# Side-chain requirements for a minibinder against a RelE/ParE family toxin

A protein surface that mixes charged and nonpolar groups poses a problem of compromise: a partner must shield the nonpolar side chains from water without stranding the charges beside them. The site considered here, on a type II toxin-antitoxin system RelE/ParE family toxin from an unclassified Mesorhizobium, is of this kind. Arginine and lysine lie among aromatic and aliphatic residues, spread over helix, strand and loop. The structures and binding effects described here are a model's predictions, presumably reasonable but never measured.

Target sequence: MRLVWTTSAKQDLGEIVTYIWYDSPSAAKRIRERVEKTTRYLRSQPYMGRVGELPDTREAFVPPSYRIVYRISDGTVSILRVLHTSRQWPPGPDAPADESS

Starting binder, 70 residues: ERVVKFARLSARERRRLARALGVPEEELAAYLRRLARGRPGFFYEEDDGPYFVTVRPEGDEIFLEFRRAQ

Backbone model:
């Protein structure tokens, strides 16, 4: 299948890599590699991720603590978001008062 | 597709898995117990190709189910 990254997903990954880089450039590189490798597996095995919280989305876990939110449509796997698993997604109506992050 | 009891992994297998997951080897068991609490599986590459691995708890034991990801 075709693999496409949305602008939001590219920004998500960039922020993750930058955040980790301050403490460990090697750890940041490993996370980028794991995310990118996972997306390549999703091209050939797009249904291995679980059904996502939002309609028409799926989620793939990226160790140690990340997930990829993606969509399958018209022979394309679209990477929508890359999120730390501690981050609430989607934001719920009962979520605690959200800070700016 | 195969099922492996975590306690029966060799030291080499544990080190390789910990490296692939990005966790210290000494934290691997605790990490997998957390994953077993409803986290989805993960892709894991072995010498004979990629697998999709899920973590299943059973009593005090942890089981790893490897399914080919071809």
């Amino acid at each position: 299948m075709r693999l496409v990254w949305t602008t939001s997903a590219k920004q998500d990954l960039g922020e993750i890599v930058t955040y980790i880089w301050y403490d460990s450039p090697s750890a940041a590189k490993r996370i980028r590699e794991r995310v990118e490798k996972t997306t390549r597996y999703l091209r050939s095995q797009p249904y291995m991720g679980r059904v996502g919280e939002l309609p028409d989305t799926r989620e793939a876990f990226v160790p140690p603590s990340y997930r990829i939110v993606y969509r399958i449509s018209d022979g394309t796997v679209s990477i929508l978001r890359v999120l730390h698993t501690s981050r609430q997604w989607p934001p719920g109506p009962d979520a605690p008062a959200d800070e700016s992050s | 597709e195969r099922v492996v009891k975590f306690a029966r992994l060799s030291a080499r297998e544990r080190r390789r898995l910990a490296r692939a997951l990005g966790v210290p080897e000494e934290e691997l068991a605790a990490y997998l117990r957390r994953l077993a609490r409803g986290r989805p599986g993960f892709f894991y590459e072995e010498d004979d190709g990629p697998y999709f691995v899920t973590v299943r708890p059973e009593g005090d034991e942890i089981f790893l189910e490897f399914r080919r990801a071809q």

In the starting model, the binder's strands lie against target residues K37, T38, Y41, L42 and M48. Its helices and the loop after the second helix meet target R34, R50, F61, P63 and P64. Each variant is compared with the parent sequence, the best design at that point, and all replacements are in the binder.

## 1. Variant R39E/F42I/F43R

Binder R39 sits in a loop near the like-charged target R50. On the second strand, F42 touches target P63, and F43 rests against target T38, Y41, L42 and M48. For this binder, R39E/F42I/F43R is predicted to hinder binding. No reliable complex emerges. Arginine at 43 would put a charge on a largely nonpolar patch, perhaps outweighing any relief of repulsion at 39, but the effects cannot be separated.

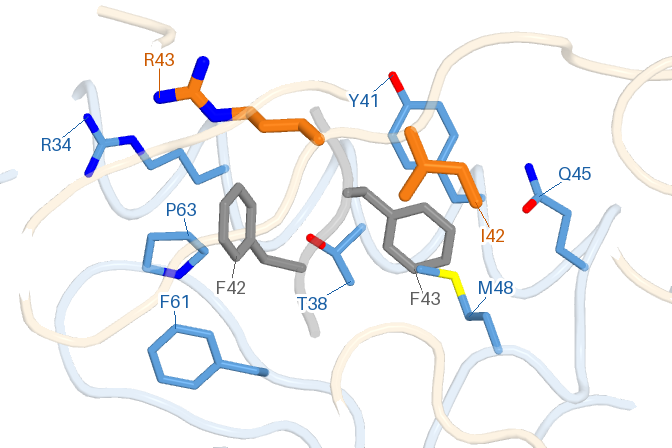
Binder replacements F43R and F42I near target Y41, M48, F61 and P63, with old side chains gray, new ones orange and target residues blue. Throughout, dashed lines are the polar contacts of just the one model drawn; only those that persist from model to model count as bonds in the text.

## 2. Variant L35N

Binder L35, in the second helix, lies against the ring of target F61. Carrying L35N, the binder is predicted to bind less readily. Its placement becomes uncertain, plausibly because a polar amide covers an aromatic ring less well than leucine does.

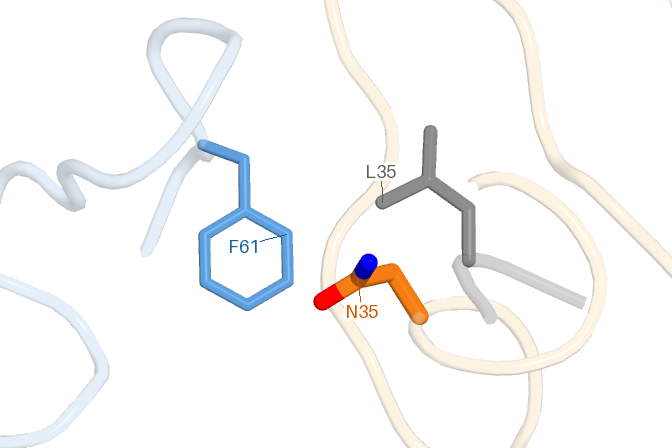
Binder L35N beside target F61.

## 3. Variant F43L

This replacement trades the ring of binder F43, which spans target T38, Y41, L42 and M48, for a smaller aliphatic group. For binding to the target, F43L is predicted to be harmful. The model finds no dependable arrangement, which suggests that nonpolar character alone is insufficient here.

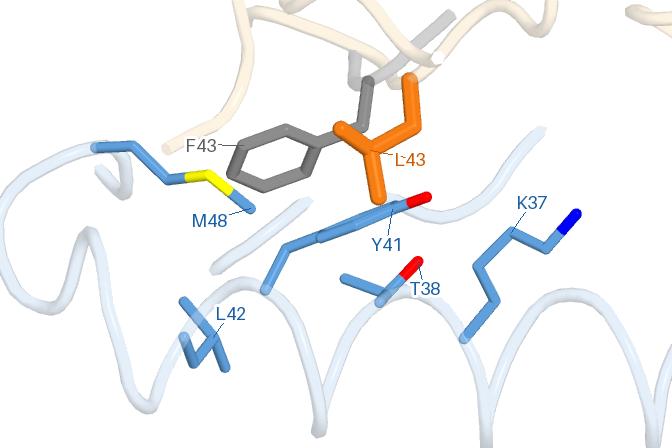
Binder F43L with target K37, T38, Y41, L42 and M48.

## 4. Variant L21V/L35I/P50Q

Binder L21, in the first helix, touches target P63; L35 touches target F61; and P50, on the third strand, touches target Y41. With L21V/L35I/P50Q in place, the target is expected to be engaged less well than by the parent sequence. The docking is unresolved. Valine and isoleucine branch close to the backbone and suit helices less than leucine, although the glutamine could equally be responsible.

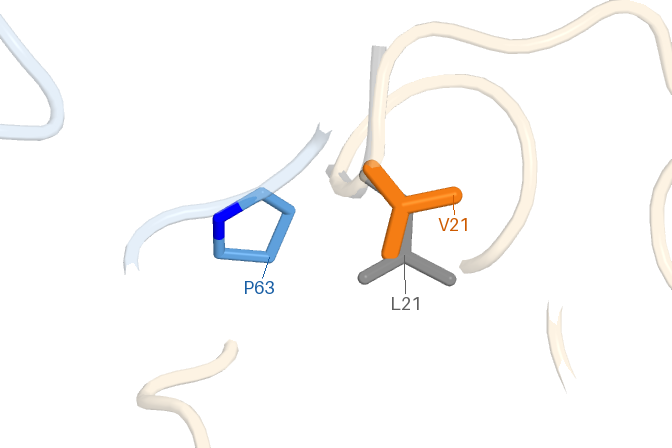
Binder L21V beside target P63.

## 5. Variant P40W/F42I

The binder's loop residue P40 contacts target R50 and F61, while F42 contacts target P63. For this binder, P40W/F42I is predicted to help binding greatly, and the variant becomes the parent sequence.

W40 keeps the proline's partners and extends to target E59, A60 and R67. I42 meets target F61 instead of P63, and binder F43 gains target Q45. A broad indole suits a surface of aromatic and arginine side chains, so tryptophan is the likelier contributor, though this variant does not isolate it.

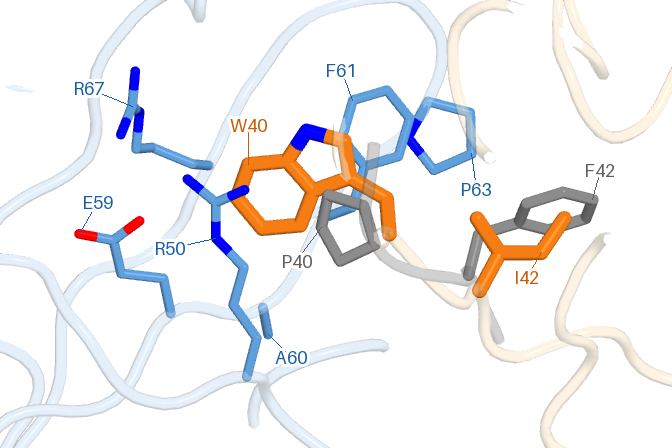
Binder P40W and F42I among target R50, E59, A60, F61, P63 and R67.

## 6. Variant A20S/R67T/A69G

The backbone of binder A20, in the first helix, hydrogen-bonds to target R34. Binder R67, on the fourth strand, grazes target M48, and the backbone of A69 in the tail bonds to target Q45. The A20S/R67T/A69G binder is predicted to bind less readily. S20 retains its hydrogen bond, but T67 has no persistent partner and G69 only brushes target Q45. A shorter side chain and a more flexible tail may together loosen this edge.

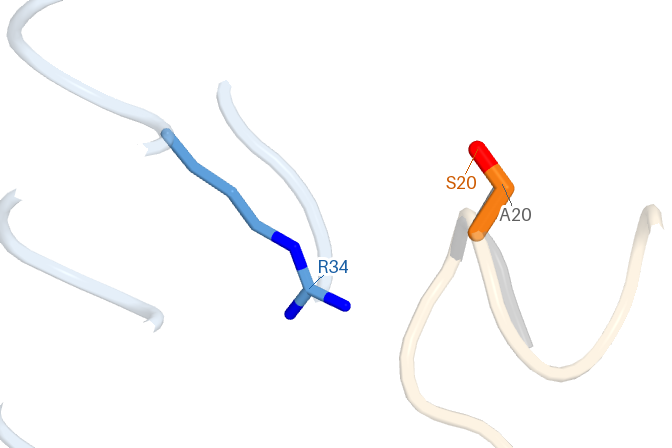
Binder A20S beside target R34.

## 7. Variant R37D

Binder R37, in the second helix, has no lasting contact with the target. For binding, R37D is predicted to be severely harmful. No credible complex is obtained, and the contacts do not explain why. Aspartate may destabilize the helix or disturb the binder's internal charge balance.

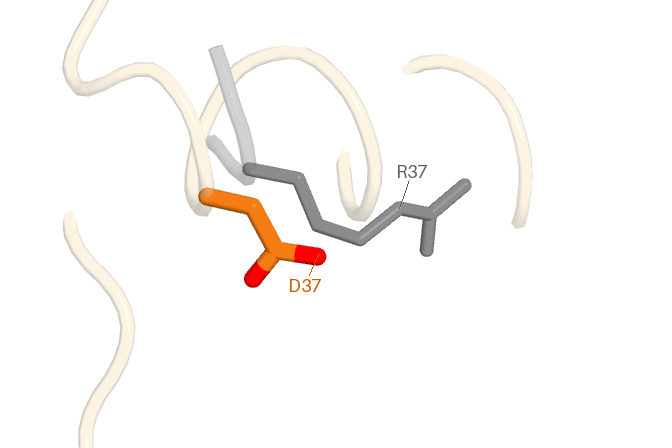
Binder R37D, with no target residue near enough to be drawn.

## 8. Variant V23L/W40Y/A69S

Binder V23, in a loop, brushes target P64. W40 covers target R50, E59, A60, F61 and R67, and the A69 backbone bonds to target Q45. With V23L/W40Y/A69S in place, predicted engagement is far poorer than for the parent sequence. The binder has no well-defined position. Tyrosine may be too small to stand in for the indole, but the other replacements cannot be excluded.

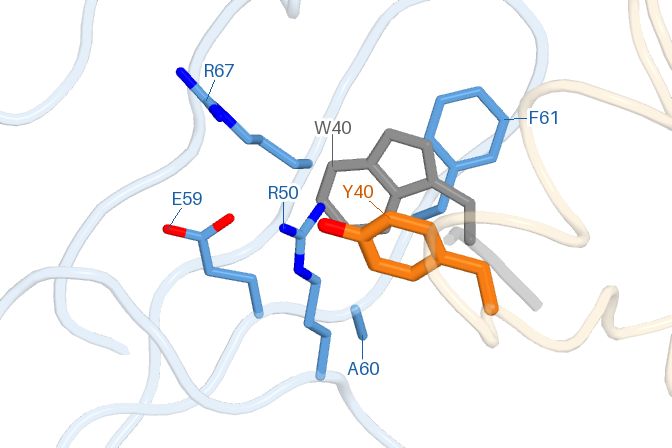
Binder W40Y with target R50, E59, A60, F61 and R67.

## 9. Variant L21I/E45K/F52M

Binder L21 touches target P63, E45 on the second strand hydrogen-bonds to target Y41, and F52 on the third strand contacts target M48. For this binder, L21I/E45K/F52M is predicted to hinder binding severely. The model cannot place it with confidence. Lysine at 45 could repel target K37, which pairs with the glutamate in the starting design, while the other changes may disturb nonpolar packing.

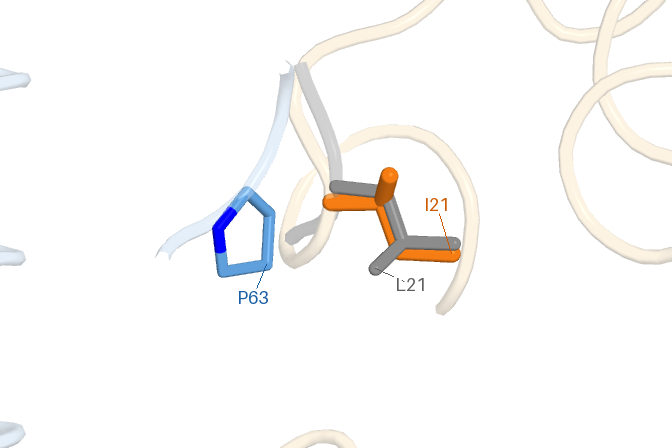
Binder L21I beside target P63.

## 10. Variant R34K/G41V/Q70H

Binder R34, in the second helix, has no steady partner. G41, on the second strand, only grazes target F61, as the terminal Q70 does target Q45. Bearing R34K/G41V/Q70H, the binder is predicted to bind more readily, and all three replacements are carried forward.

V41 packs against target M48 and G49 and makes a backbone-to-backbone hydrogen bond with target F61. H70 lies against target Q45 and bonds through its backbone to target S44 and Q45, while K34 still has no partner. Nearby, binder F52 gains target Y41 and L42, and F43 exchanges target L42 and Q45 for K37. Binder R19 loses its bond to target R34. Valine's preference for strands may steady the backbone pairing, although the histidine could share the credit.

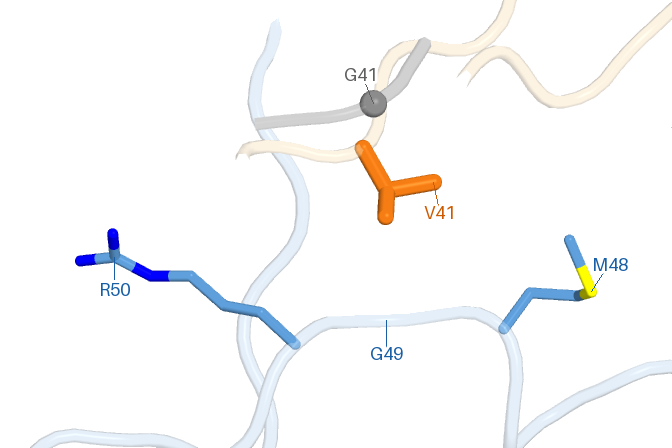
Binder G41V with target M48, G49 and R50.

## 11. Variant A20Y

Binder A20 meets target R34 through a backbone hydrogen bond. For binding to the target, A20Y is predicted to be very harmful. Y20 packs against target R34 and P63, but that hydrogen bond disappears, and target F61 loses both its contact with binder Y31 and its backbone pairing with V41. The bulky ring seems to gain local contact by shifting the binder elsewhere.

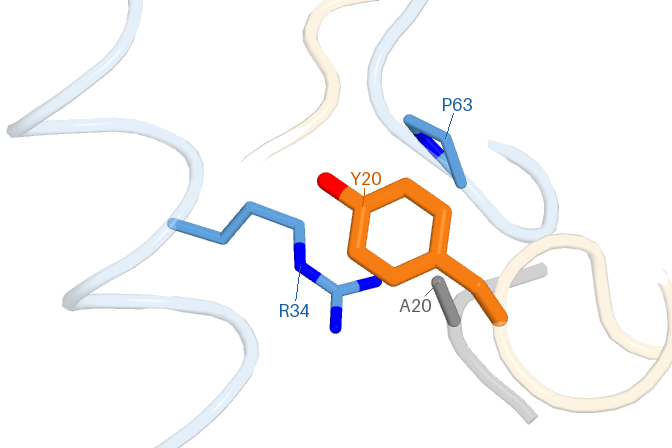
Binder A20Y with target R34 and P63.

## 12. Variant F43M

Binder F43 now rests on target K37, T38 and Y41. With F43M in place, the target is expected to be engaged much less well than by the parent sequence. M43 contacts target Y41 and M48 instead. Binder V41 loses target M48 and its backbone bond to F61, and I42 also leaves target F61. Since leucine likewise falls short, a rigid, flat ring probably helps hold this strand in position.

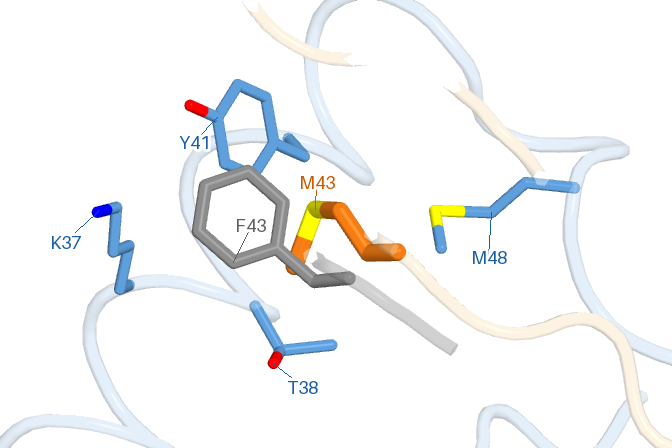
Binder F43M with target K37, T38, Y41 and M48.

## 13. Variant L35F/R67F

Binder L35 lies against target F61, and binder R67 against target M48. For this binder, L35F/R67F is predicted to hinder binding strongly. No trustworthy complex results. Phenylalanine may crowd the space that leucine fills, although the ring at 67 could also be at fault.

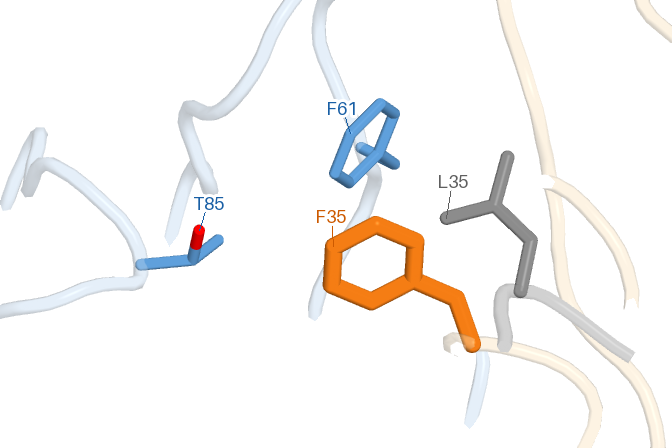
Binder L35F, superimposed on the parent's pose, with target F61 and T85.

## 14. Variant F52S/R68T/H70Y

Binder F52 covers target Y41, L42, Q45 and M48. The backbone of R68, on the fourth strand, bonds to target Q45, and that of H70 to target S44 and Q45. With F52S/R68T/H70Y, the binder is predicted to bind far less readily.

S52 only skims target M48, while T68 and Y70 make glancing contacts without the hydrogen bonds. Small adjustments follow, with binder V41 reaching target A60, E45 packing against target K37, and F43 moving from target K37 to L42. These apparently cannot offset an uncovered nonpolar patch and a loosened tail.

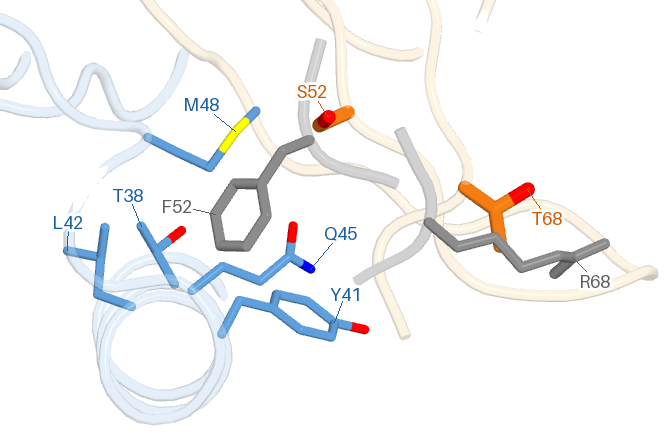
Binder F52S and R68T near target Y41, L42, Q45 and M48.

## 15. Variant A20P/F43L/F52L

The binder's A20 backbone bonds to target R34, while F43 and F52 together cover the target's helical face from K37 to M48. For binding, A20P/F43L/F52L is predicted to be highly detrimental.

P20 keeps the hydrogen bond, but L43 retains only target Y41, and L52 only target M48. Binder V41 loses target M48, and both its backbone bond and the Y31 contact with target F61 vanish. Binder W40 gains target T85, and E45 bonds to target Y41. The leucines probably cover too little surface, and proline may also strain the helix.

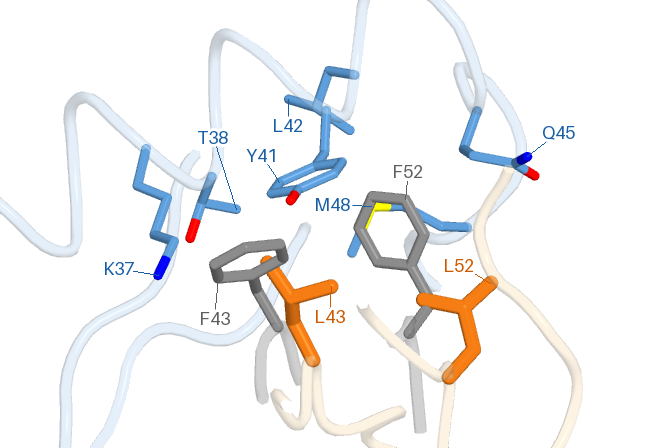
Binder F52L and F43L with target K37, T38, Y41, L42, Q45 and M48.

## 16. Variant I42F

Binder I42 now contacts target F61 and P63, and this replacement restores the starting residue. With I42F in place, predicted engagement is better than for the parent sequence, and the change is kept. F42 has the same partners, so the contacts alone do not explain the gain. A ring may fit better against phenylalanine and proline, which would also point to W40 as the source of the gain in variant 5.

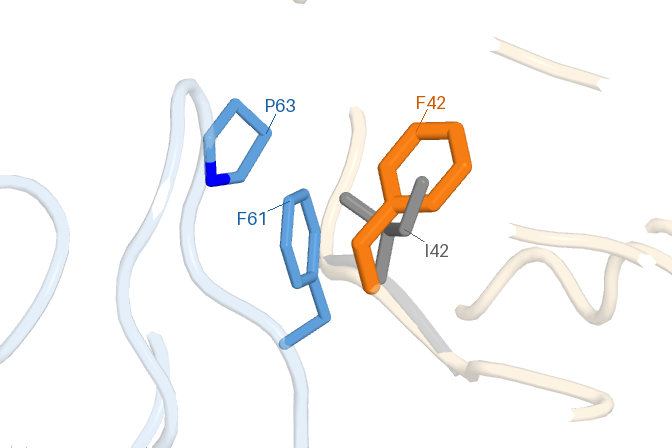
Binder I42F with target F61 and P63.

## 17. Variant A20Y

In the parent sequence containing F42, binder A20 lightly touches target R34 and P63. For this binder, A20Y is predicted to hinder binding. Y20 packs against both residues and bonds through its backbone to target R34, and binder V41 gains target A60. Binder Y31, however, again loses target F61. The penalty is milder than before, but its recurrence suggests that a large ring here displaces useful packing.

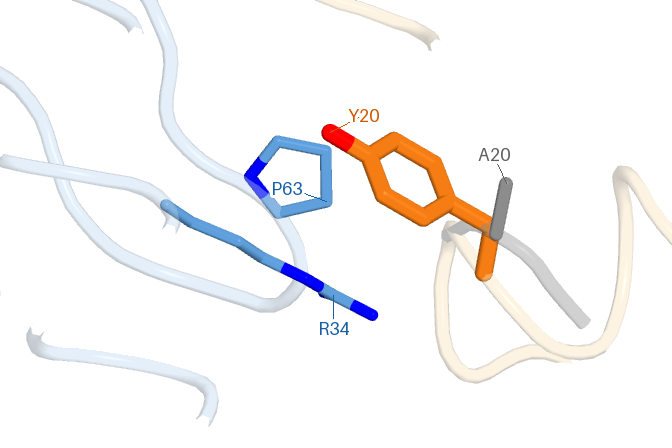
Binder A20Y beside target R34 and P63.

## 18. Variant W40A/E65Y

Binder W40 spans target R50, E59, A60, F61 and R67, whereas E65, on the fourth strand, has no stable contact. Carrying W40A/E65Y, the binder is predicted to bind less readily. A40 retains only target F61, and Y65 finds no partner. The lost indole surface is the likelier cause, though an indirect effect of Y65 remains possible.

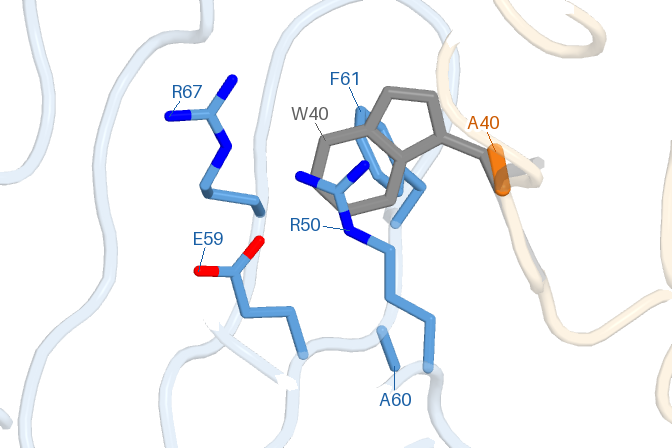
Binder W40A with target R50, E59, A60, F61 and R67.

## The resulting design and the demands of the site

The best design overall is variant 16, which differs from the start by R34K/P40W/G41V/Q70H. Its interface is modelled with confidence, and its predicted binding is far better than that of the starting binder.

Final sequence: ERVVKFARLSARERRRLARALGVPEEELAAYLRKLARGRWVFFYEEDDGPYFVTVRPEGDEIFLEFRRAH

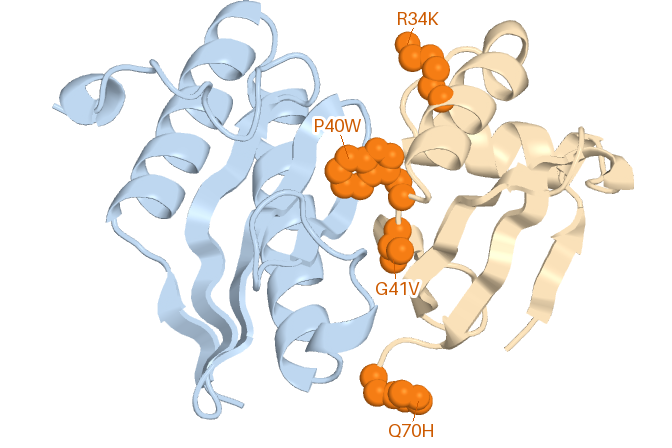
The final complex, with the target pale blue, the binder pale orange and side chains that differ from the start shown as orange spheres.

The predictions favor a binder that covers two neighboring patches. Around target F61 and P63, they favor tryptophan at binder position 40, reaching to target R50 and R67, and phenylalanine at 42, supported by L21, L35 and Y31. Over the helical face around target Y41 and M48, they favor phenylalanine at 43 and 52. Between the patches, binder V41 pairs its backbone with target F61. Polar contacts line the edges, where binder E45 forms a salt bridge with target K37, and the backbones of R68 and H70 bond to target Q45.

The predictions disfavor smaller or non-aromatic side chains at 43, asparagine at 35, tyrosine at 20 and aspartate at 37, even though the original residue at 37 has no steady target contact. Shrinking 40 or 52 and reversing the charge at 45 also appear unfavorable, but that evidence comes only from combined replacements.